A tyrosine on a β-strand lies at the heart of this site, flanked by a helix and a mostly nonpolar patch near the N-terminus. The target is a DUF6968 domain-containing protein from Gammaproteobacteria, and the binder is a nanobody. All structures and binding outcomes here are computed predictions, not measurements.

Target: MMPKIEEVRDIIATRELVYISSSGEREKATIEIGKPYQIENEAYVCPYRVGSLSYEHIYGSVGIDSFQALELSLKTMEAELIYWVRKKGGSFEFLGEPGTGLEKNA

Starting nanobody: QVQLQESGGGSVQPGGSLTLSCAASGYTFIRYAMGWFRQAPGKENEGVAAIAPVGGFTTYADSVKGRFTISRDNAKDTVYLRMNSLKPEDTAIYYCASGYGPGLAPHYYIYWGQGTQVTVSS

The predicted pose of the binder on its target:
């Protein structure tokens, strides 16, 4: 059974983005990743949050060790940011450049 | 090349059972969550069941809880969906998928199979 995650505790990394809505309004968006922690059967979950005032998603991928949980959560976090834009429209900027900085090099 | 190949689909009467299989190749199977999705005519793709890379962490759609069981055999690079107590509403093309999170959201999945038809009718 998948664990329910209601908040990210023990944050180990953050990134601030600018979310630009389809109407051109700019707001701060934040991504946070927490310390992987052990759950039953010696598996690990790595919690993360993506959000702004208008959007929030909290989740965590499960791995066989803390490293795999972290690796998978970074990928699902990127997938969630892409989904945010697909569903809500708009775009992200990081350090004044288009995108989130999590994308593979072109 | 990554391939996901579903099998085991077919026609059954209401109340019947089927087991779907999905054989994976061309990538490191144990690094990925696996899921089963289905699409009925005129409907959106719906997550049915998902399983983490490590066994015992599964998620099911409410509509199939207690009737369907997802499992994986990491030695054979295969994921299964055992479907019991089938209903006409379960009629759909069933897709195997591989990805990062063991949830039912299609956007967590990056590799997709071709699908296998399941038909439940009297």
């Amino acid at each position: 059974m998948m664990p329910k995650i209601e908040e990210v505790r023990d944050i180990i990394a953050t990134r601030e983005l600018v979310y630009i809505s389809s109407s051109g309004e700019r707001e701060k968006a934040t991504i946070e990743i927490g310390k992987p922690y052990q759950i039953e059967n010696e598996a690990y979950v790595c919690p993360y949050r993506v959000g702004s005032l208008s959007y929030e998603h909290i989740y965590g991928s499960v791995g066989i060790d803390s490293f795999q949980a972290l690796e998978l959560s970074l990928k699902t976090m990127e997938a969630e940011l892409i989904y945010w834009v697909r569903k809500k429209g708009g775009s992200f900027e990081f350090l004044g450049e288009p995108g989130t900085g999590l994308e593979k090099n072109a | 090349q990554v391939q996901l190949q579903e099998s085991g689909g077919g026609s059954v009467q209401p109340g019947g059972s089927l087991t779907l299989s999905c054989a994976a190749s061309g990538y490191t199977f144990i690094r990925y969550a696996m899921g089963w999705f289905r699409q009925a005519p005129g409907k959106e793709n719906e997550g049915v069941a998902a399983i983490a890379p490590v066994g015992g962490f599964t998620t099911y759609a409410d509509s199939v809880k207690g009737r369907f069981t997802i499992s994986r055999d990491n030695a054979k690079d295969t994921v299964y969906l055992r479907m019991n107590s089938l209903k006409p509403e379960d009629t759909a093309i069933y897709y195997c998928a591989s990805g990062y999170g063991p949830g039912l959201a299609p956007h967590y999945y990056i590799y997709w199979g071709q699908g296998t038809q399941v038909t439940v009718s009297s």

Numbering is sequential along each chain, not by an antibody scheme. Every edit is made to the binder, starting from the current lead.

## Step 1: P53V/P102G

Pro53 in CDR2 rests on the target's Leu72, and Pro102 in CDR3 on its Met2. What P53V/P102G does to predicted binding is strengthen it greatly, making this the current lead. Val53 touches target Gly63 and Leu72, Gly102 hydrogen-bonds through its backbone to target Tyr59, and binder Val54 gains target Ala43 and Val62. Removing both rigid prolines may let the loops settle.

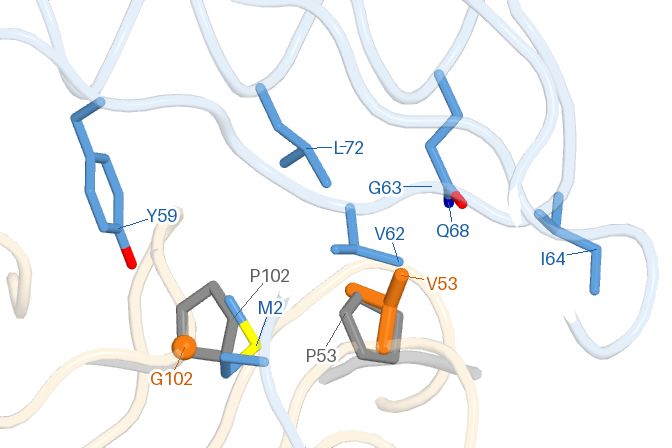
P53V/P102G near target Met2, Tyr59 and Leu72, with old side chains gray, new ones orange and target residues blue. Each close-up shows one of several predicted models, with close polar atoms joined by dashes; the text counts only contacts that most of the models share.

## Step 2: Y100H/G102M

In CDR3, Tyr100 lies against the target's Leu72 and Lys75, with a backbone bond to its Ser61; Gly102 bonds to its Tyr59. With Y100H/G102M, the binder is predicted to hold less firmly. Those contacts survive and Met102 reaches target Met2, but binder Val53 loses target Gly63 and Leu72. Added bulk may displace CDR2.

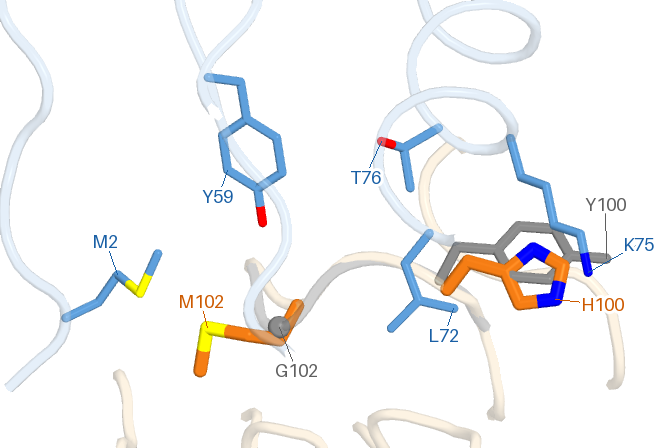
Y100H/G102M beside target Met2, Tyr59, Leu72 and Lys75.

## Step 3: G103S

Gly103 in CDR3 offers a backbone hydrogen bond to the target's Tyr59. The G103S variant gains predicted affinity and becomes the current lead. Ser103 trades that bond for packing against the same tyrosine, and binder Tyr108 gains target Ala79. A small side chain probably steadies this glycine-rich turn.

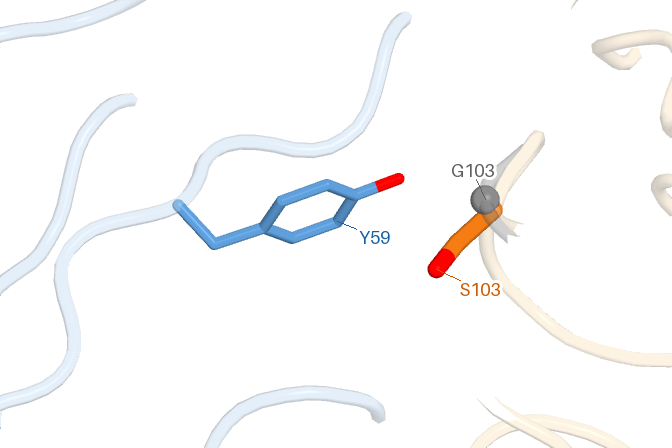
G103S beside target Tyr59.

## Step 4: V54N/F57K/G101A/Y108V

Val54 and Phe57 cover the target's nonpolar patch around Ala43 and Val62. Gly101 grazes target Tyr59, while Tyr108 hydrogen-bonds to target His57 and Glu80. The model says these edits weaken the interface severely, and it cannot place the binder reliably. Polar groups on a nonpolar patch are a plausible cause, though no edit is isolated.

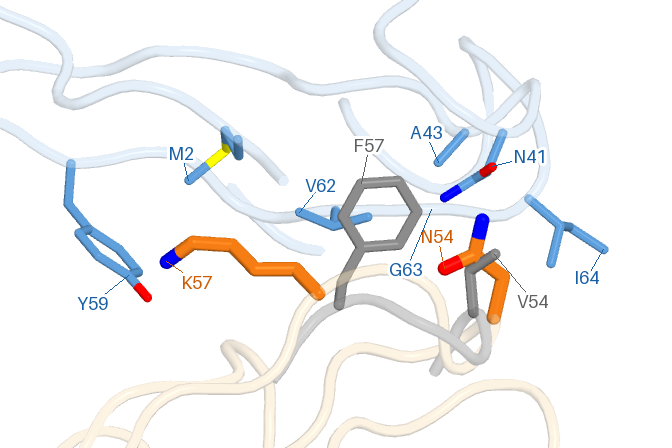
F57K and V54N near target Met2, Ala43, Val62 and Ile64.

## Step 5: H107Y/Y108K

In CDR3, His107 touches the target's Ala79 and Tyr83, and Tyr108 its Tyr59, Thr76 and Ala79; both hydrogen-bond to its Glu80. This variant is probably a worse binder, by prediction. Tyr107 keeps its predecessor's partners and Lys108 forms a salt bridge with target Glu80, but the old ring's packing disappears, and binder Ser103 leaves target Tyr59. Here the charge pair seems insufficient compensation.

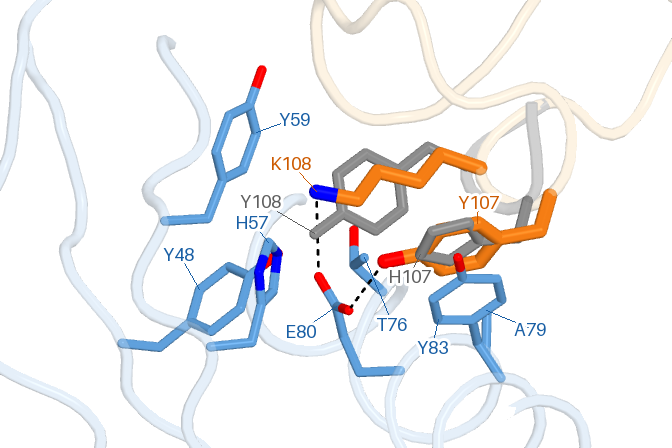
H107Y/Y108K near target His57, Tyr59, Glu80 and Tyr83.

## Step 6: G101P/H107Y

Gly101 brushes the target's Tyr59, Ser61 and Thr76, and His107 sits on its helix at Ala79, Glu80 and Tyr83. The pair's predicted effect is to weaken binding sharply. No dependable bound arrangement emerges, so there are no contacts to explain the loss.

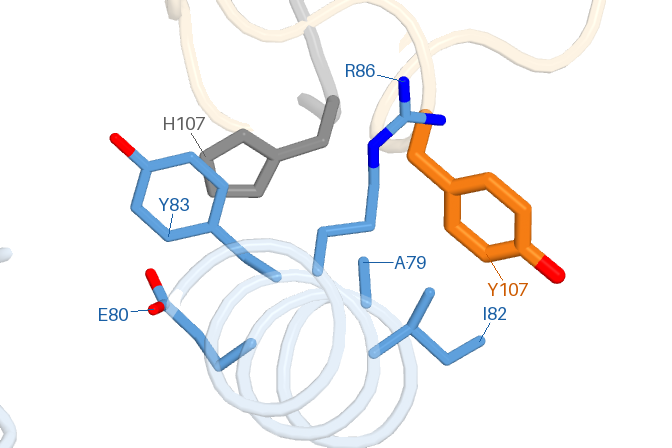
H107Y beside target Ala79, Glu80 and Tyr83.

## Step 7: A33S/Y100R/A105N/Y108N

Ala33 (CDR1) and Ala105 (CDR3) make no lasting contact, while Tyr100 and Tyr108 lie along the target's helix. With these edits, the modelled hold is much looser. Asn105 gains target Ala79 and Tyr83, but Arg100 sits close to target Lys75, and Asn108 loses the bonds to target His57 and Glu80. Charge repulsion and lost hydrogen bonds probably both contribute.

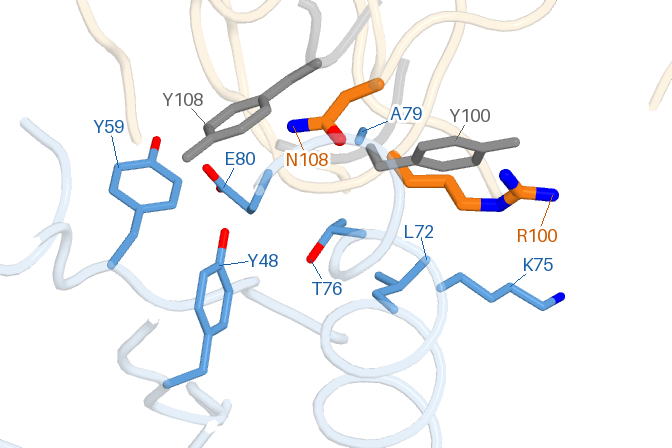
Y100R and Y108N near target Leu72, Lys75, Thr76 and Glu80.

## Step 8: F57Y/Y108K

Phe57 nestles among the target's Met2, Ile39, Glu40, Ala43 and Val62; Tyr108 spans its Tyr59 and helix. The variant loses much of its predicted affinity. Tyr57 bonds to the backbone of target Glu40 but leaves Val62, while Lys108 pairs with target Glu80 and gives up Thr76 and Ala79. Since step 5, which shares Y108K, falls less, the new hydroxyl may be unwelcome.

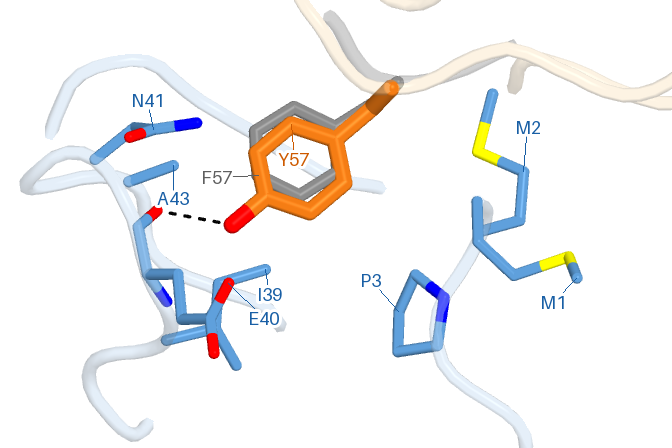
F57Y among target Met2, Pro3, Ile39, Glu40 and Ala43.

## Step 9: V53L/S103W

Val53 touches the target's Leu72, and Ser103 its Tyr59. The model finds a greatly weakened interface. Leu53 shifts to target Gln68, Trp103 spans target Met2 and Tyr59, and binder Tyr100 loses its backbone bond to target Ser61. One or both side chains may be too large.

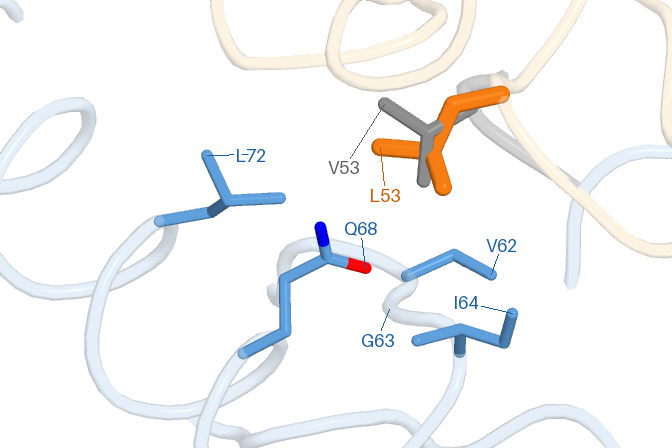
V53L near target Gly63, Gln68 and Leu72.

## Step 10: V53P/Y108L

Val53 meets the target's Leu72, while Tyr108 bonds to its His57 and Glu80. The prediction is a far worse binder. The restored Pro53 only skims the surface, and Leu108 retains just target Thr76. Leucine's side chain cannot hydrogen-bond, which likely adds to the loss.

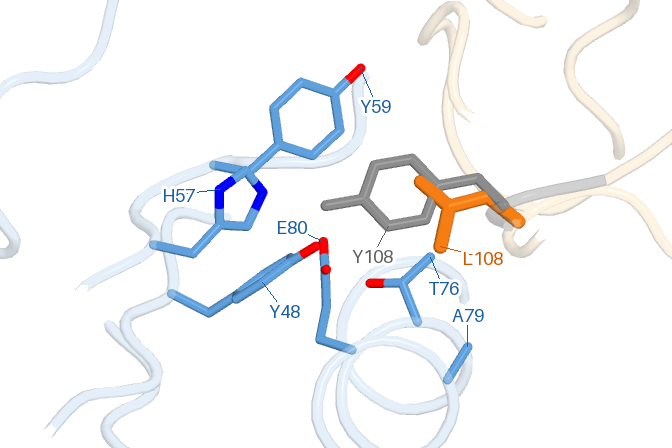
Y108L near target His57, Tyr59, Thr76 and Glu80.

## Step 11: G101S

Gly101 lies loosely against the target's Tyr59, Ser61 and Thr76. What G101S does to computed binding is weaken it. Yet Ser101 touches and hydrogen-bonds to target Tyr59, and binder Tyr108 gains a bond to target Tyr48. The contacts do not explain this result.

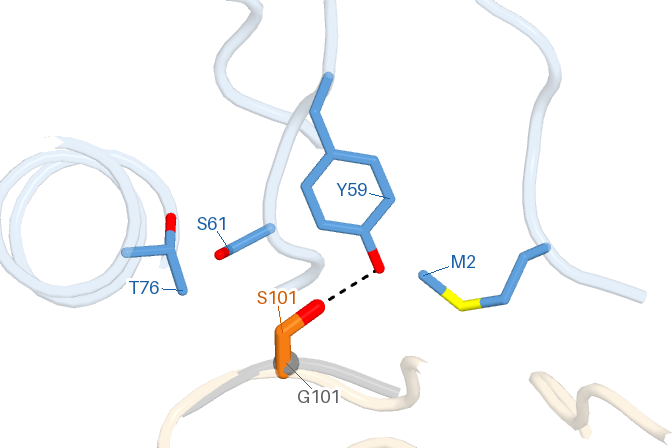
G101S beside target Tyr59, Ser61 and Thr76.

## Step 12: V54I/S103G

Val54 fits against the target's Ala43, Val62, Gly63 and Ile64, and Ser103 against its Tyr59. With both edited, the binder is expected to hold less firmly. Ile54 keeps only target Ala43, suggesting a poorer fit. Gly103 regains its backbone bond but undoes the favorable edit of step 3, which may itself account for the decline.

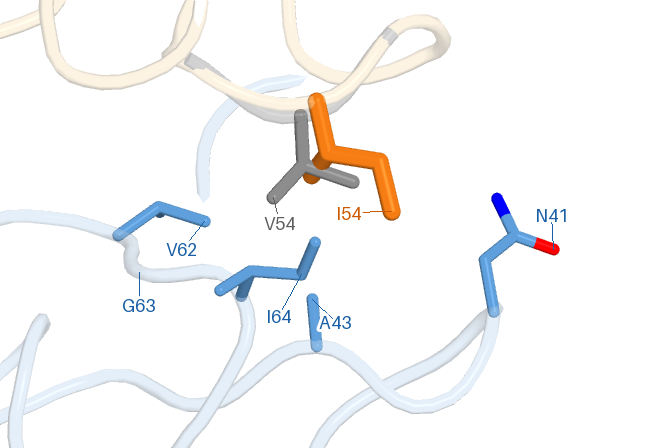
V54I near target Ala43, Val62, Gly63 and Ile64.

## Step 13: T58V/Y100F

Thr58 in CDR2 pairs backbone to backbone with the target's Met2, and Tyr100 leans on its Leu72 and Lys75. The variant roughly keeps its predicted affinity, and the current lead stays. Phe100 preserves the tyrosine's contacts, so that hydroxyl looks dispensable. Val58 loses the backbone bond, perhaps offset by a salt bridge from binder Arg31 to target Glu71.

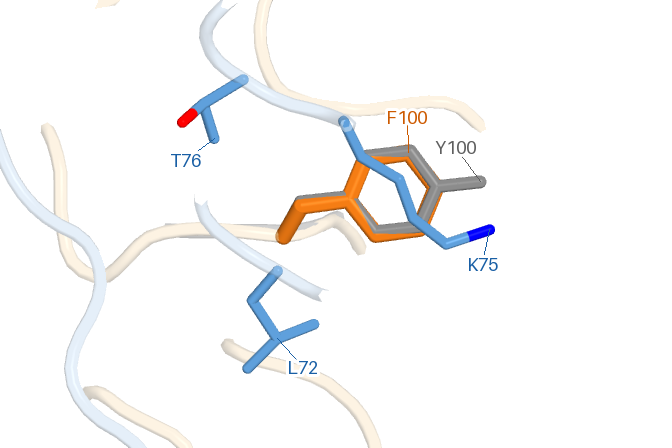
Y100F against target Leu72, Lys75 and Thr76.

## Step 14: F57L/T58I/G102Q/S103F

Phe57 and Thr58 both engage the target's Met2, while Gly102 and Ser103 lie by its Tyr59. The model says the interface weakens considerably. Gln102 bonds to the backbone of target Gly60 and Val62, and Phe103 adds packing. However, Leu57 retains only target Ile39 and Val62, and Ile58 loses the backbone pairing. The CDR2 losses may outweigh the CDR3 gains.

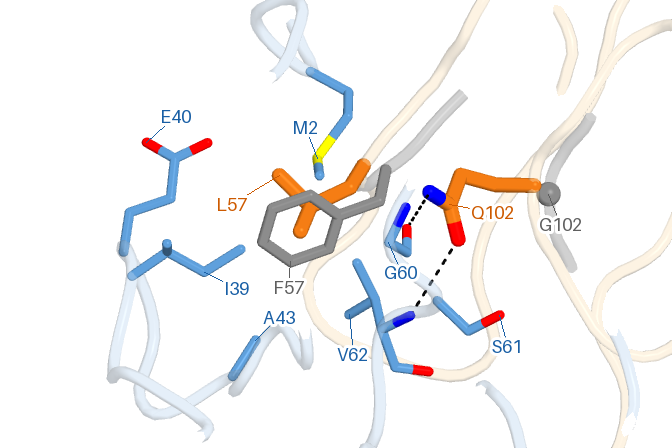
F57L and G102Q near target Met2, Ile39, Gly60 and Val62.

## Step 15: A52I/G102I

Ala52 in CDR2 touches the target's Val62, and Gly102 lightly contacts its Met2 and Tyr59. This is probably a much worse binder, as the prediction settles on no trustworthy complex. Branched side chains may crowd these positions, though no contacts are available to confirm it.

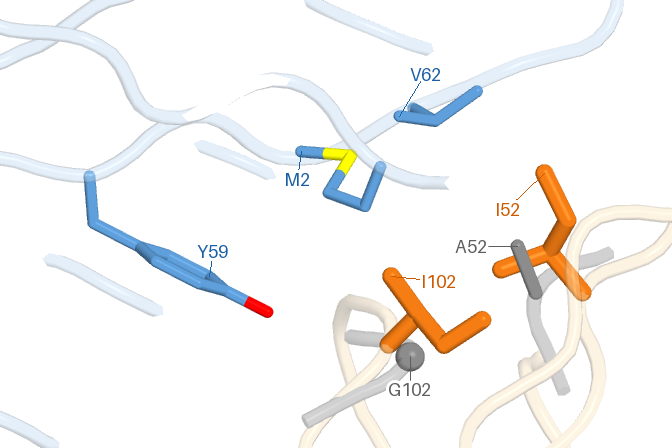
A52I/G102I near target Met2, Tyr59 and Val62.

## Step 16: I30R/G101P/H107Y/Y108K

Ile30 in CDR1 has no stable partner, Gly101 grazes the target's Tyr59, and His107 and Tyr108 both bond to its Glu80. Together the edits strengthen predicted binding, and the variant becomes the current lead. Pro101 fits against target Tyr59, Ser61 and Thr76. Tyr107 bonds to target His57 and Glu80, while Lys108 bonds to target Tyr48 and His57 and forms a salt bridge with Glu80.

Proline may replace the packing that Tyr108 supplied at target Tyr59 and Thr76, which would explain why the partial combinations in steps 5 and 6 fare poorly. Arg30 makes no steady contact, but an indirect role cannot be excluded.

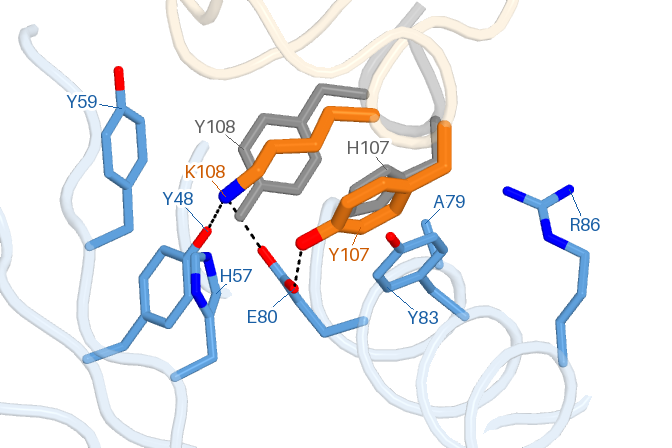
H107Y and Y108K near target Tyr48, His57, Glu80 and Tyr83.

## Step 17: P101R

Pro101 sits against the target's Tyr59, Ser61 and Thr76. With P101R, the binder is predicted to hold far less firmly. Arg101 reaches target Tyr48 and forms a salt bridge with Glu80, but binder Gly56 and Gly102 lose their backbone bonds to target Met1 and Tyr59, respectively. The long side chain probably shifts the loops and may compete with binder Lys108.

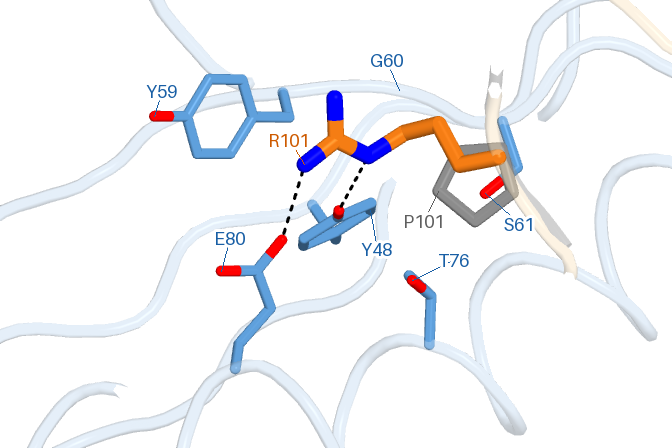
P101R near target Tyr48, Tyr59, Ser61 and Glu80.

## What the predictions favor

The best design comes from step 16 and is predicted to bind far better than the start, with a confidently modelled interface. It carries I30R/P53V/G101P/P102G/G103S/H107Y/Y108K.

Final nanobody: QVQLQESGGGSVQPGGSLTLSCAASGYTFRRYAMGWFRQAPGKENEGVAAIAVVGGFTTYADSVKGRFTISRDNAKDTVYLRMNSLKPEDTAIYYCASGYPGSLAPYKYIYWGQGTQVTVSS

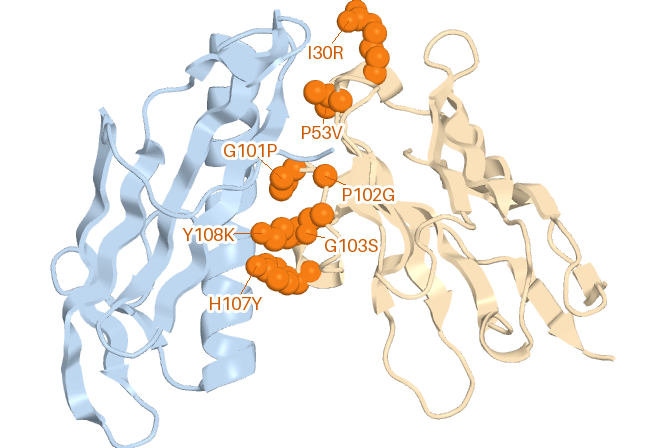
The final complex, with the target pale blue, the binder pale orange and side chains that differ from the start as orange spheres.

In CDR2, the predictions favor compact nonpolar residues, Ala52, Val53 and Val54, over the target's Val62, Gly63, Ile64 and Leu72. Binder Phe57 covers target Met2, Ile39 and Ala43, while binder Gly56 and Thr58 pair with the target's N-terminal backbone.

In CDR3, they favor tyrosine or phenylalanine at position 100 against target Leu72 and Lys75, then a compact Pro101, Gly102 and Ser103 around target Tyr59. Positions 107 and 108 need hydrogen-bonding side chains for target His57 and Glu80; tyrosine and lysine there come out ahead only alongside Pro101 and Arg30.

They disfavor designs with extra bulk at binder positions 52–54 or 101–103, polar replacements for Phe57, positive charge beside target Lys75, or a short or purely nonpolar residue at 108. New polar contacts seldom appear to repay the loss of close packing or backbone bonds.